The target is an HTH asnC-type domain-containing protein from Actinomycetota.

Target sequence: MDALDDAILRELTADARVPFRELGERVGLSANAAAARVRRMQSDGTIRGFTVVRGSSAGSSAAGLEVFVEVRLADGTTNEAFTAALSSGFDEVLDAVHVTGGYDYLLHAVVRDPAALDALVRRLKRAAGAAQTFTRLALRGT

Starting minibinder sequence: GRLSAGEVRALVERENPLLAREQAEAMRARSGDDVIVKEGPAIEIAPGEFLFPYQFLIIRKDGSPPRTLRIYERPSLAEIRRALQ

Here is the predicted structure of the unmutated complex.
């Protein structure tokens, strides 16, 4: 991995659709030389692939906080009532897993910022029957 | 008695779609949205303990974009047996 490979990776991270001619111009290579480096990095696993980043609304997808929220249900709240509550007004929640131990559910959610996380937790308690919550931030390396 | 592993698997495979539909009905009743559910195969996480993967597509009556919610549920065998009554 040399400085030109690093520059190419930075450019592709910012815009994976950049044509090789333009990529070459940005990093000081011919189009053919840039393409050859990209193909080598794909073949050796340095570049594993390209993906899209979906927005929850246009232009906001990269800023979200991925969190896991452990939930203990209040007495009298059934699992069915809780999961039905999650179906409406809890768009932040992508997954819910029924768990064993000291908690009933583990929620996987994406929120915009810490204030939105606080609001989600409050709504879980007020509208979905959560008695206790414990939140962990997902610290993904990529 | 206890059910054998084969009997548990057969019961789980038969009842999983019914329980998925009951959860979808609870969602419809709460919100009035239309809900389509797709159940995945039950996952045995320990001997005789199953995790039922459900994917709900929520089609909102107000016209906002559809939402996917995934729930991994663990009904007890007692709950499954009561549902058969």
């Amino acid at each position: 991995m040399d400085a030109l490979d690093d520059a190419i990776l930075r450019e592709l991270t910012a815009d994976a659709r950049v044509p090789f001619r333009e990529l070459g111009e940005r990093v000081g290579l011919s189009a053919n030389a840039a393409a050859a480096r990209v193909r080598r990095m794909q073949s050796d696993g340095t570049i594993r692939g390209f993906t899209v980043v979906r927005g929850s609304s246009a232009g906001s997808s990269a800023a979200g906080l991925e969190v896991f929220v452990e939930v203990r249900l209040a007495d009298g709240t059934t699992n069915e009532a809780f999961t039905a509550a999650l179906s409406s007004g809890f768009d932040e929640v992508l997954d819910a897993v029924h768990v064993t131990g000291g908690y009933d559910y583990l929620l996987h959610a994406v929120v915009r910022d810490p204030a939105a996380l606080d609001a989600l937790v409050r709504r879980l308690k007020r509208a979905a029957g959560a008695a206790q919550t414990f939140t962990r931030l997902a610290l993904r390396g990529t | 008695g206890r059910l054998s592993a084969g009997e548990v698997r057969a019961l789980v495979e038969r009842e999983n779609p019914l329980l998925a539909r009951e959860q979808a009905e609870a969602m419809r009743a709460r919100s009035g949205d239309d809900v389509i559910v797709k159940e995945g195969p039950a996952i045995e996480i320990a001997p005789g303990e199953f995790l039922f993967p459900y994917q709900f597509l929520i089609i909102r009556k107000d016209g906002s974009p559809p939402r996917t919610l995934r729930i991994y549920e663990r009904p007890s065998l007692a709950e499954i047996r009561r549902a058969l009554q």

All structures and binding outcomes described here were predicted by computer, and none was measured.

## Mutant 1: Arg67Tyr/Glu73Asn

Both edits fell on the binder's fourth strand. Arg67 had hydrogen-bonded to the backbone of target Leu86, Ser87, Phe90 and Val93 and formed a salt bridge with Asp91, while Glu73 had hydrogen-bonded to target His98 and Tyr105.

The predicted effect was strongly negative, and no reliable bound structure emerged. Tyrosine lacks arginine's charge and spread of hydrogen-bond donors, and asparagine is shorter than glutamate, so either edit could have been responsible.

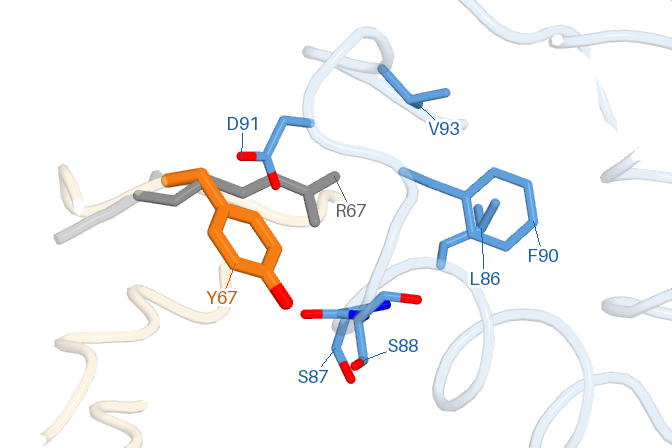
Arg67Tyr overlaid on the parent's pose near target Leu86, Ser87 and Asp91, with the old side chain gray, the new one orange and target residues blue. Throughout, dashed lines are the polar contacts of just the one model drawn; the text follows the consensus of the predictions, so the two can differ.

## Mutant 2: Ile58Ala/Leu69Phe

Ile58, on the binder's third strand, had rested against target Ser87. Leu69, on the fourth, had packed against target Leu86, Ser87 and Val93.

Predicted affinity was much lower, and the binder could not be placed with confidence. Phenylalanine may have crowded a patch suited to leucine, or alanine may have left a gap.

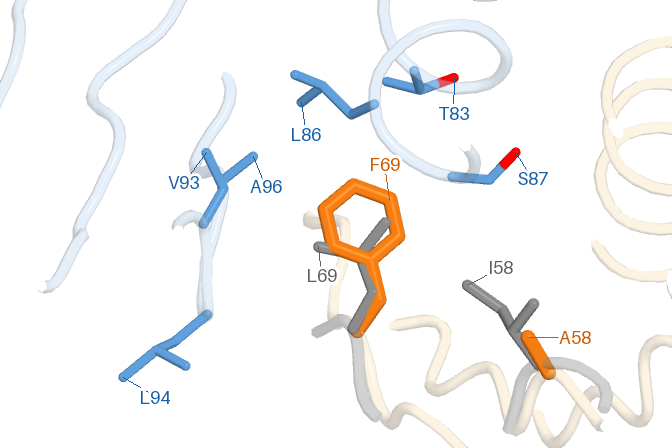
Ile58Ala/Leu69Phe overlaid on the parent's pose near target Leu86, Ser87 and Val93.

## Mutant 3: Ile36Glu/Tyr54Met

Ile36 and Tyr54, on the binder's first and third strands, had made no lasting contact with the target.

The pair was predicted to be advantageous, and this mutant became the parent. Neither new residue engaged the target, so contacts did not explain the gain. An effect on the binder's own fold was possible.

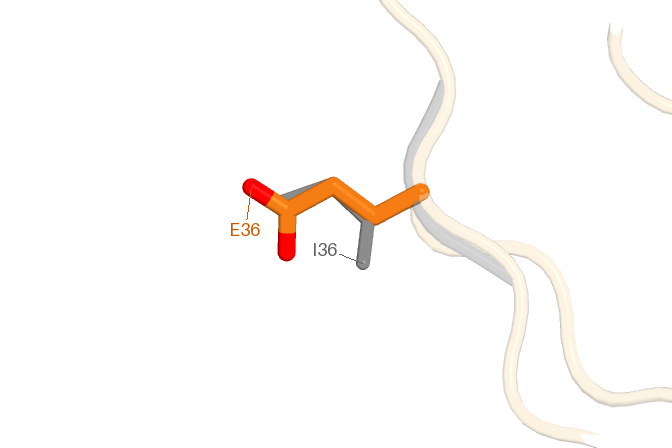
Ile36Glu, with no target residue close enough to draw.

## Mutant 4: Pro17Ala/Ile45Val

Pro17 lay in the binder's first helix and Ile45 in its second strand, neither in steady contact with the target.

Predicted affinity was essentially unchanged, and the parent was kept. The replacements also stayed clear of the target. Alanine generally suits a helix and valine a strand, which may be why both were accommodated.

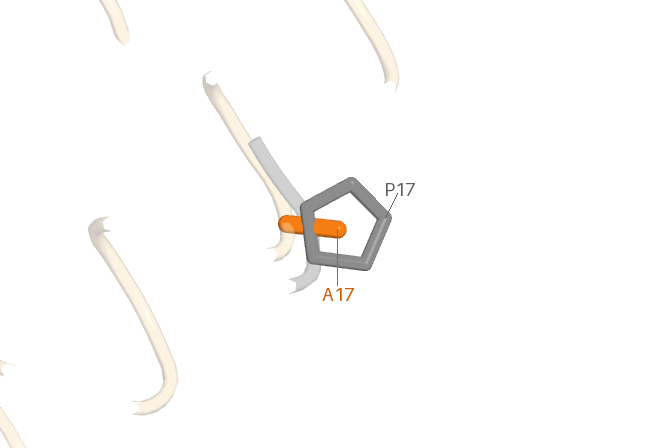
Pro17Ala, with the parent overlaid on the new pose and no target residue close enough to draw.

## Mutant 5: Ser31Gly/Arg67Gly

Ser31, in the binder's first helix, had only grazed target Ser88. Arg67 had bonded to the backbone where the target's helix gives way to a loop, and to Asp91.

These edits were predicted to be severely damaging, leaving no dependable pose. Glycine removed the side chain behind all those bonds, the likelier cause, although it can also loosen both helices and strands.

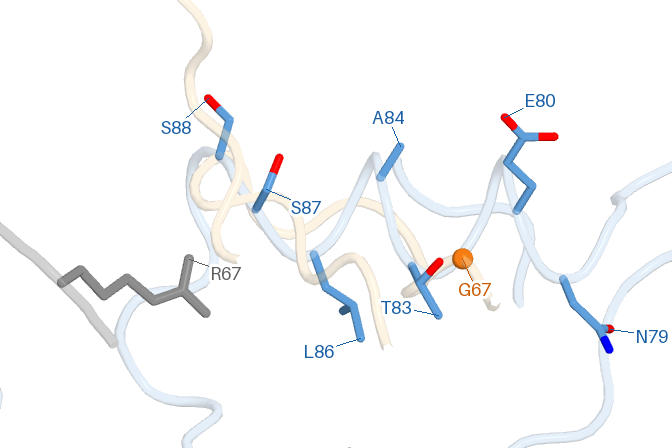
Arg67Gly overlaid on the parent's pose near target Leu86, Ser87 and Ser88.

## Mutant 6: Met27Asn/Arg67Gln

Met27, in the binder's first helix, had lain against target Ala84 and Ser87, while Arg67 had held the end of that target helix.

Predicted affinity fell sharply, and the binding mode became uncertain. Glutamine can donate hydrogen bonds but is shorter than arginine and uncharged. Asparagine probably also made a poor substitute for methionine's flexible, nonpolar surface.

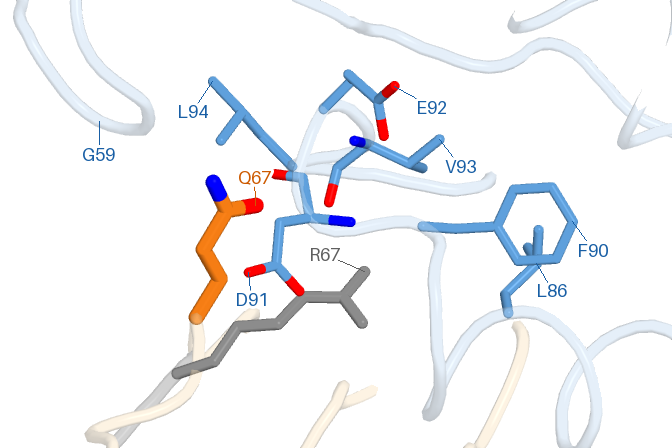
Arg67Gln overlaid on the parent's pose near target Leu86, Phe90, Asp91 and Val93.

## Mutant 7: Arg60Met/Leu69Ile

Arg60, in a binder loop, had formed a salt bridge with target Asp91. In this parent, Leu69 had packed on target Leu86 and Val93.

The predicted effect was heavily negative. Met60 only brushed Asp91, and Ile69 kept Leu86 but lost Val93. Removing the charge may have mattered, as may isoleucine's branching nearer the backbone, which changes its fit despite an equal size.

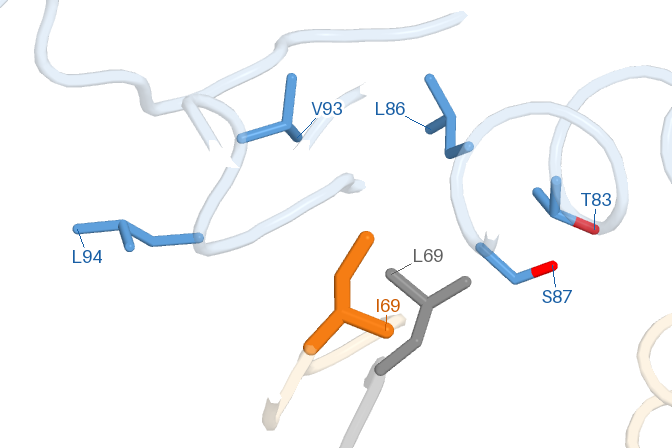
Leu69Ile beside target Leu86, Ser87 and Val93.

## Mutant 8: Arg67Trp/Arg74Leu

Arg67 had bonded to the target's helix end and loop. Further along the binder strand, Arg74 had packed on target His98 and Thr100 and hydrogen-bonded to His98 through its backbone.

The combination was predicted to be highly damaging, and no credible complex was obtained. Leucine could in principle keep a backbone bond, so suspicion fell more on tryptophan, whose rigid ring cannot reproduce arginine's bonding.

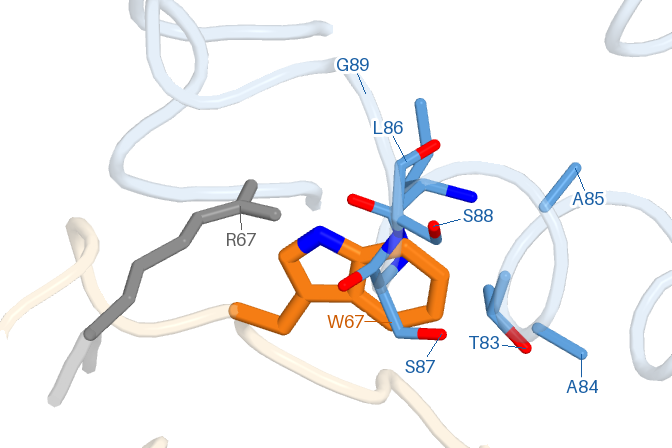
Arg67Trp overlaid on the parent's pose near target Leu86, Ser87 and Ser88.

## Mutant 9: Gly40Ala/Pro75Glu

Gly40 sat in a binder loop and Pro75 in the fourth strand, just past Arg74. Neither had touched the target consistently.

Predicted affinity was higher, and both edits joined the parent. The new residues made no steady target contact, though binder Leu69 regained its packing on target Ser87. Replacing proline may have regularized the strand, or alanine may have stiffened the loop, but the contacts did not establish a cause.

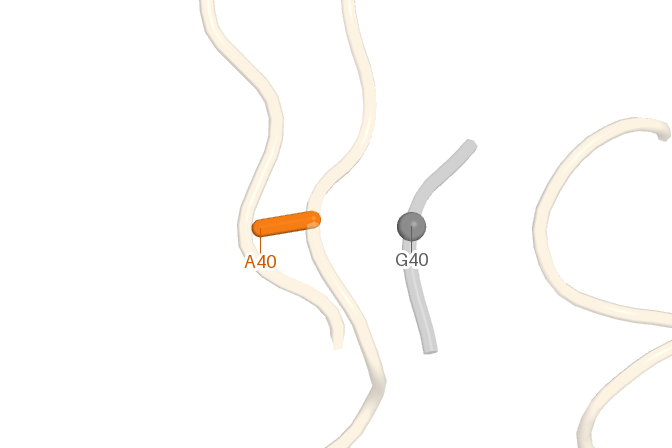
Gly40Ala, with no target residue near enough to show.

## Mutant 10: Gln23Ile/Arg67Lys

Gln23, in the binder's first helix, had hydrogen-bonded to target Thr83. Arg67 had made its backbone bonds and its salt bridge with target Asp91.

Predicted affinity dropped steeply. Ile23 merely skimmed target Glu80 and Thr83. Lys67 still bonded to the backbone of target Leu86, Phe90 and Val93, but lost the Ser87 bond and the salt bridge. Binder Arg30, Glu73 and Arg74 also lost contacts, with target Ala84, Asn79 and His98 respectively. Positive charge alone may not replace arginine's broad, flat tip, though the missing Thr83 bond could also account for the fall.

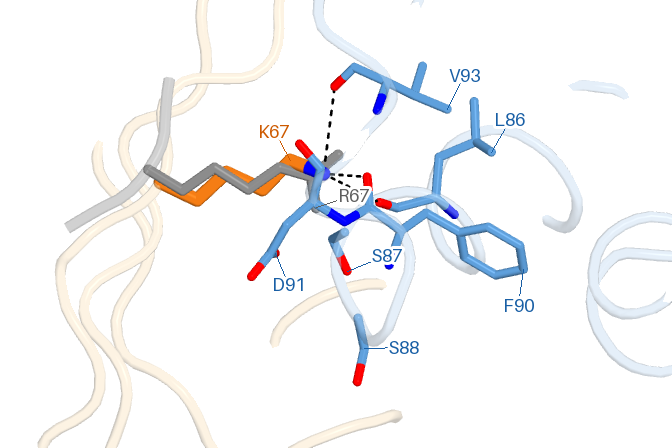
Arg67Lys beside target Leu86, Ser87, Phe90, Asp91 and Val93.

## Mutant 11: Arg30Ile/Arg70Ala

Arg30, in the binder's first helix, had packed on target Ala84 and Ala85 and hydrogen-bonded to the backbone of Ala127. Arg70 had paired, backbone to backbone, with target Leu94 and Ala96 and formed a salt bridge with Asp95.

The predicted effect was strongly negative, with no trustworthy pose. Alanine could not pair with the charge of Asp95, which may have weakened the junction between the strands. Isoleucine's share was not separable.

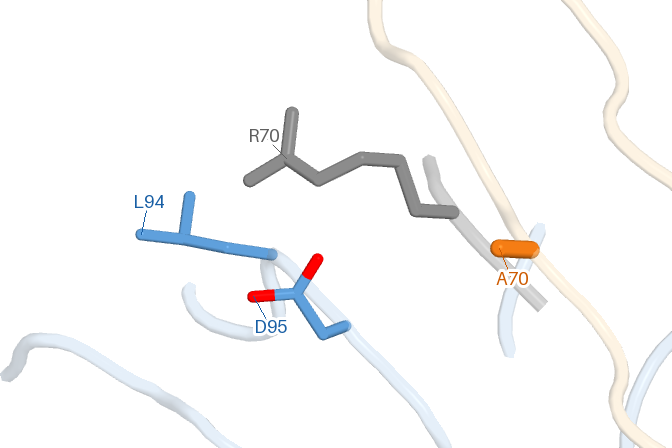
Arg70Ala overlaid on the parent's pose near target Leu94 and Asp95.

## Mutant 12: Tyr72Met/Arg74Tyr

Binder Tyr72 had made backbone bonds with target Ala96 and His98 and packed on Val97. Arg74 had contacted target His98 and Thr100.

This pair was predicted to be damaging. Met72 preserved the strand pairing and packed on target Asp95 and Val97, while Tyr74 paired with the His98 backbone and packed on Val99. Binder Glu79 gained a hydrogen bond to target Thr100, and binder Glu22 no longer sat close to target Glu80. However, binder Glu73 lost its bonds to target Asn79 and Tyr105. The altered side-chain packing probably fitted less well, even with the strands still paired.

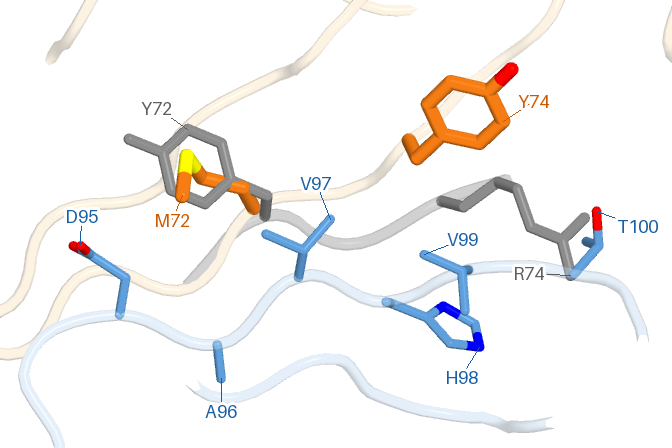
Tyr72Met/Arg74Tyr along the target segment from Asp95 to Thr100.

## Mutant 13: Leu51Asn/Arg67Asn

Leu51, on the binder's third strand, had made only glancing contact with target His98. Arg67 had reached the target backbone around Leu86 and Phe90.

Predicted affinity was far lower, and the binder found no well-defined position. Asn67 was probably too short to span that site, and a polar residue at 51 may also have disturbed the binder's own packing.

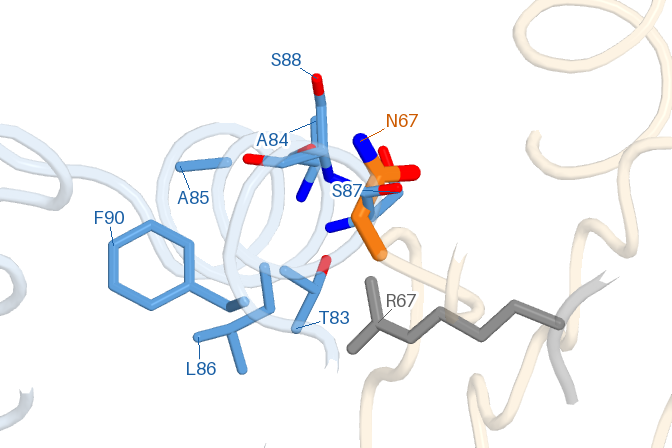
Arg67Asn overlaid on the parent's pose near target Leu86, Ser87 and Phe90.

## Mutant 14: Gly1Ser/Gln23His

Gly1, at the binder's N-terminus, had no steady target contact. Gln23 had hydrogen-bonded to target Thr83.

The edits were predicted to be tolerated without clear benefit, and were not carried forward. Ser1 stayed free of the target, while His23 kept the Thr83 bond and packed on target Asn79, Glu80 and Thr83. Binder Met27, Tyr72 and Arg74 gained contacts, but Leu69 lost target Val93 and Glu73 lost its bonds to target Asn79 and Tyr105. Histidine apparently filled glutamine's polar role, with gains and losses elsewhere roughly cancelling.

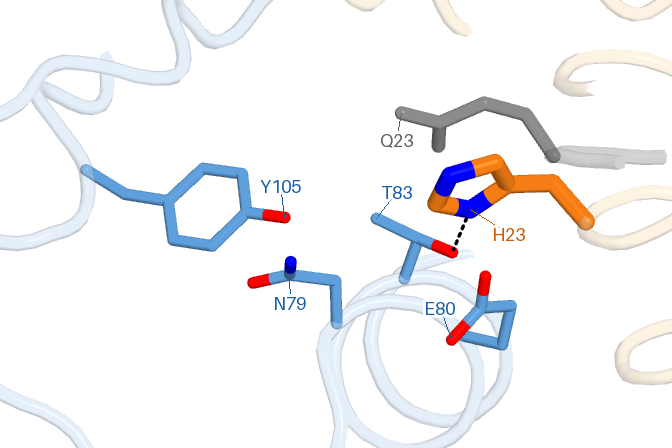
Gln23His near target Asn79, Glu80, Thr83 and Tyr105, with the parent overlaid on the new pose.

## Mutant 15: Arg67Tyr/Glu73Trp

Binder Arg67 had gripped the target's helix end. In this parent, Glu73 had hydrogen-bonded to target Asn79, His98 and Tyr105.

A large negative effect was predicted, and the complex could not be modelled confidently. As in mutant 1, Arg67Tyr came with the loss of Glu73, so their effects remained entangled. Bulky aromatic rings probably suited these polar sites poorly.

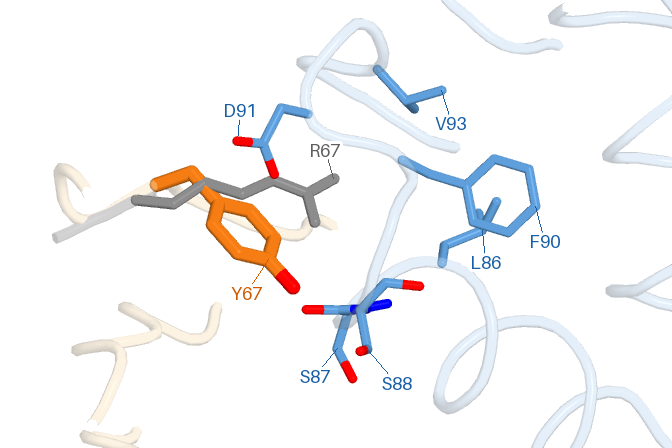
Arg67Tyr overlaid on the parent's pose near target Leu86, Phe90, Asp91 and Val93.

## Mutant 16: Arg30Val/Ile58Asn

Binder Arg30 had contacted target Ala84, Ala85 and Ala127, and Ile58 had packed on target Ser87.

The predicted effect was neutral, so the parent stayed. Val30 touched only Ala84, Asn58 hydrogen-bonded to the Ser87 backbone, and binder Ser31 gained packing on Ser87. Binder Leu69 lost its Ser87 contact, and Arg67 lost its Ser87 bond and its Asp91 salt bridge. The new contacts may have compensated.

This tolerance pointed toward Leu69Phe and Arg70Ala as the likelier culprits in mutants 2 and 11. It also suggested that the bonds Lys67 lost did not by themselves explain mutant 10.

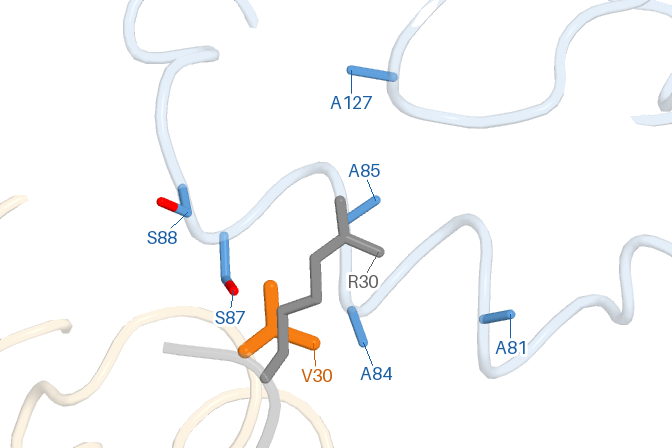
Arg30Val near target Ala84, Ala85 and Ala127.

## Mutant 17: Glu22Leu/Leu69Ala

Glu22, in the binder's first helix, had sat near the like charge of target Glu80. Leu69 had packed on target Leu86, Ser87 and Val93.

Predicted affinity was greatly reduced, with no convincing bound arrangement. Any relief of charge repulsion was probably outweighed by the hollow left by alanine. Larger, smaller and differently branched replacements for Leu69 had all accompanied large predicted losses, suggesting a shape-sensitive site.

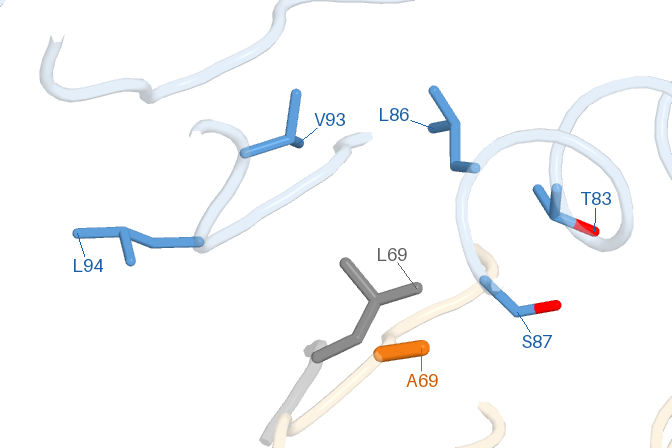
Leu69Ala overlaid on the parent's pose near target Leu86, Ser87 and Val93.

## Mutant 18: Arg60Glu/Arg70Gln

Binder Arg60 and Arg70 had formed salt bridges with target Asp91 and Asp95 respectively, and Arg70 had also paired with the target's strand.

The edits were predicted to be very damaging, and no reliable pose remained. Glu60 would bring a negative charge toward Asp91, while Gln70 would leave Asp95 without its positive partner. Either could explain the loss.

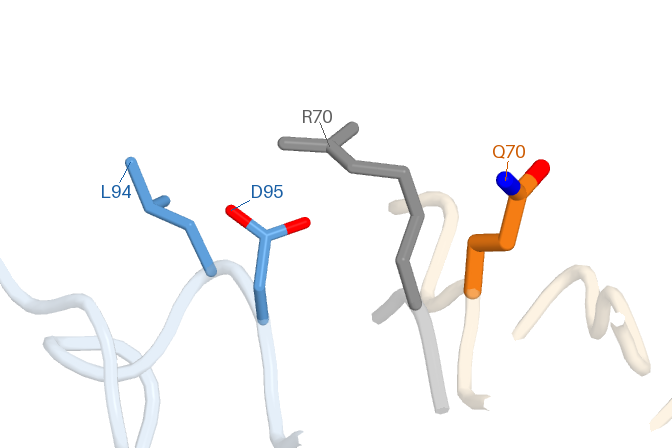
Arg70Gln overlaid on the parent's pose near target Leu94 and Asp95.

## What the predictions favor

The best design was mutant 9, which carried Ile36Glu/Gly40Ala/Tyr54Met/Pro75Glu. It had a confidently modelled interface and higher predicted affinity than the start, although none of these edited residues steadily touched the target.

Final sequence: GRLSAGEVRALVERENPLLAREQAEAMRARSGDDVEVKEAPAIEIAPGEFLFPMQFLIIRKDGSPPRTLRIYERESLAEIRRALQ

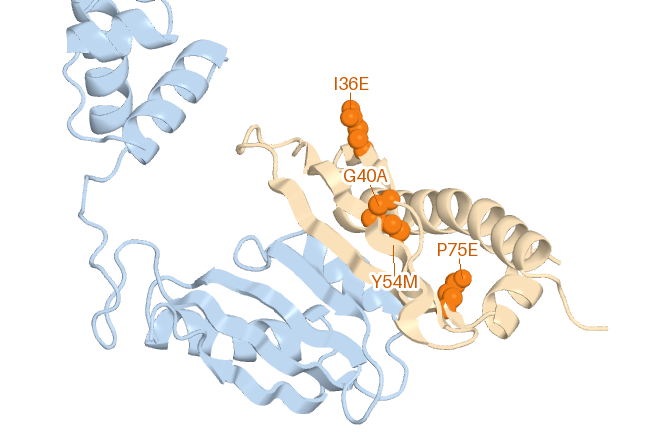
The whole final complex, with the target pale blue, the binder pale orange and side chains that differ from the start shown as orange spheres.

The predictions favor a binder strand, residues 70 to 74, paired with the target's strand from Leu94 to His98. Around it, they favor Arg67 bonding to the backbone at the target's helix end, Leu69 fitting against target Leu86 and Val93, and positive side chains at binder positions 60 and 70 facing target Asp91 and Asp95. Tyr72, Glu73 and Arg74 are best retained for packing and hydrogen bonding around target Val97 and His98.

On the binder's helix, the models favor a hydrogen-bonding residue such as glutamine or histidine at 23, facing target Thr83, and nonpolar packing from Met27 on target Ala84. Positions 30 and 58 appear more flexible.

Because every mutant carried paired edits, these assignments are inferences. The predictions argue most consistently against replacing Arg67, reshaping Leu69 or removing the charges opposite the target's aspartates, and favor keeping those contacts while varying residues outside the interface.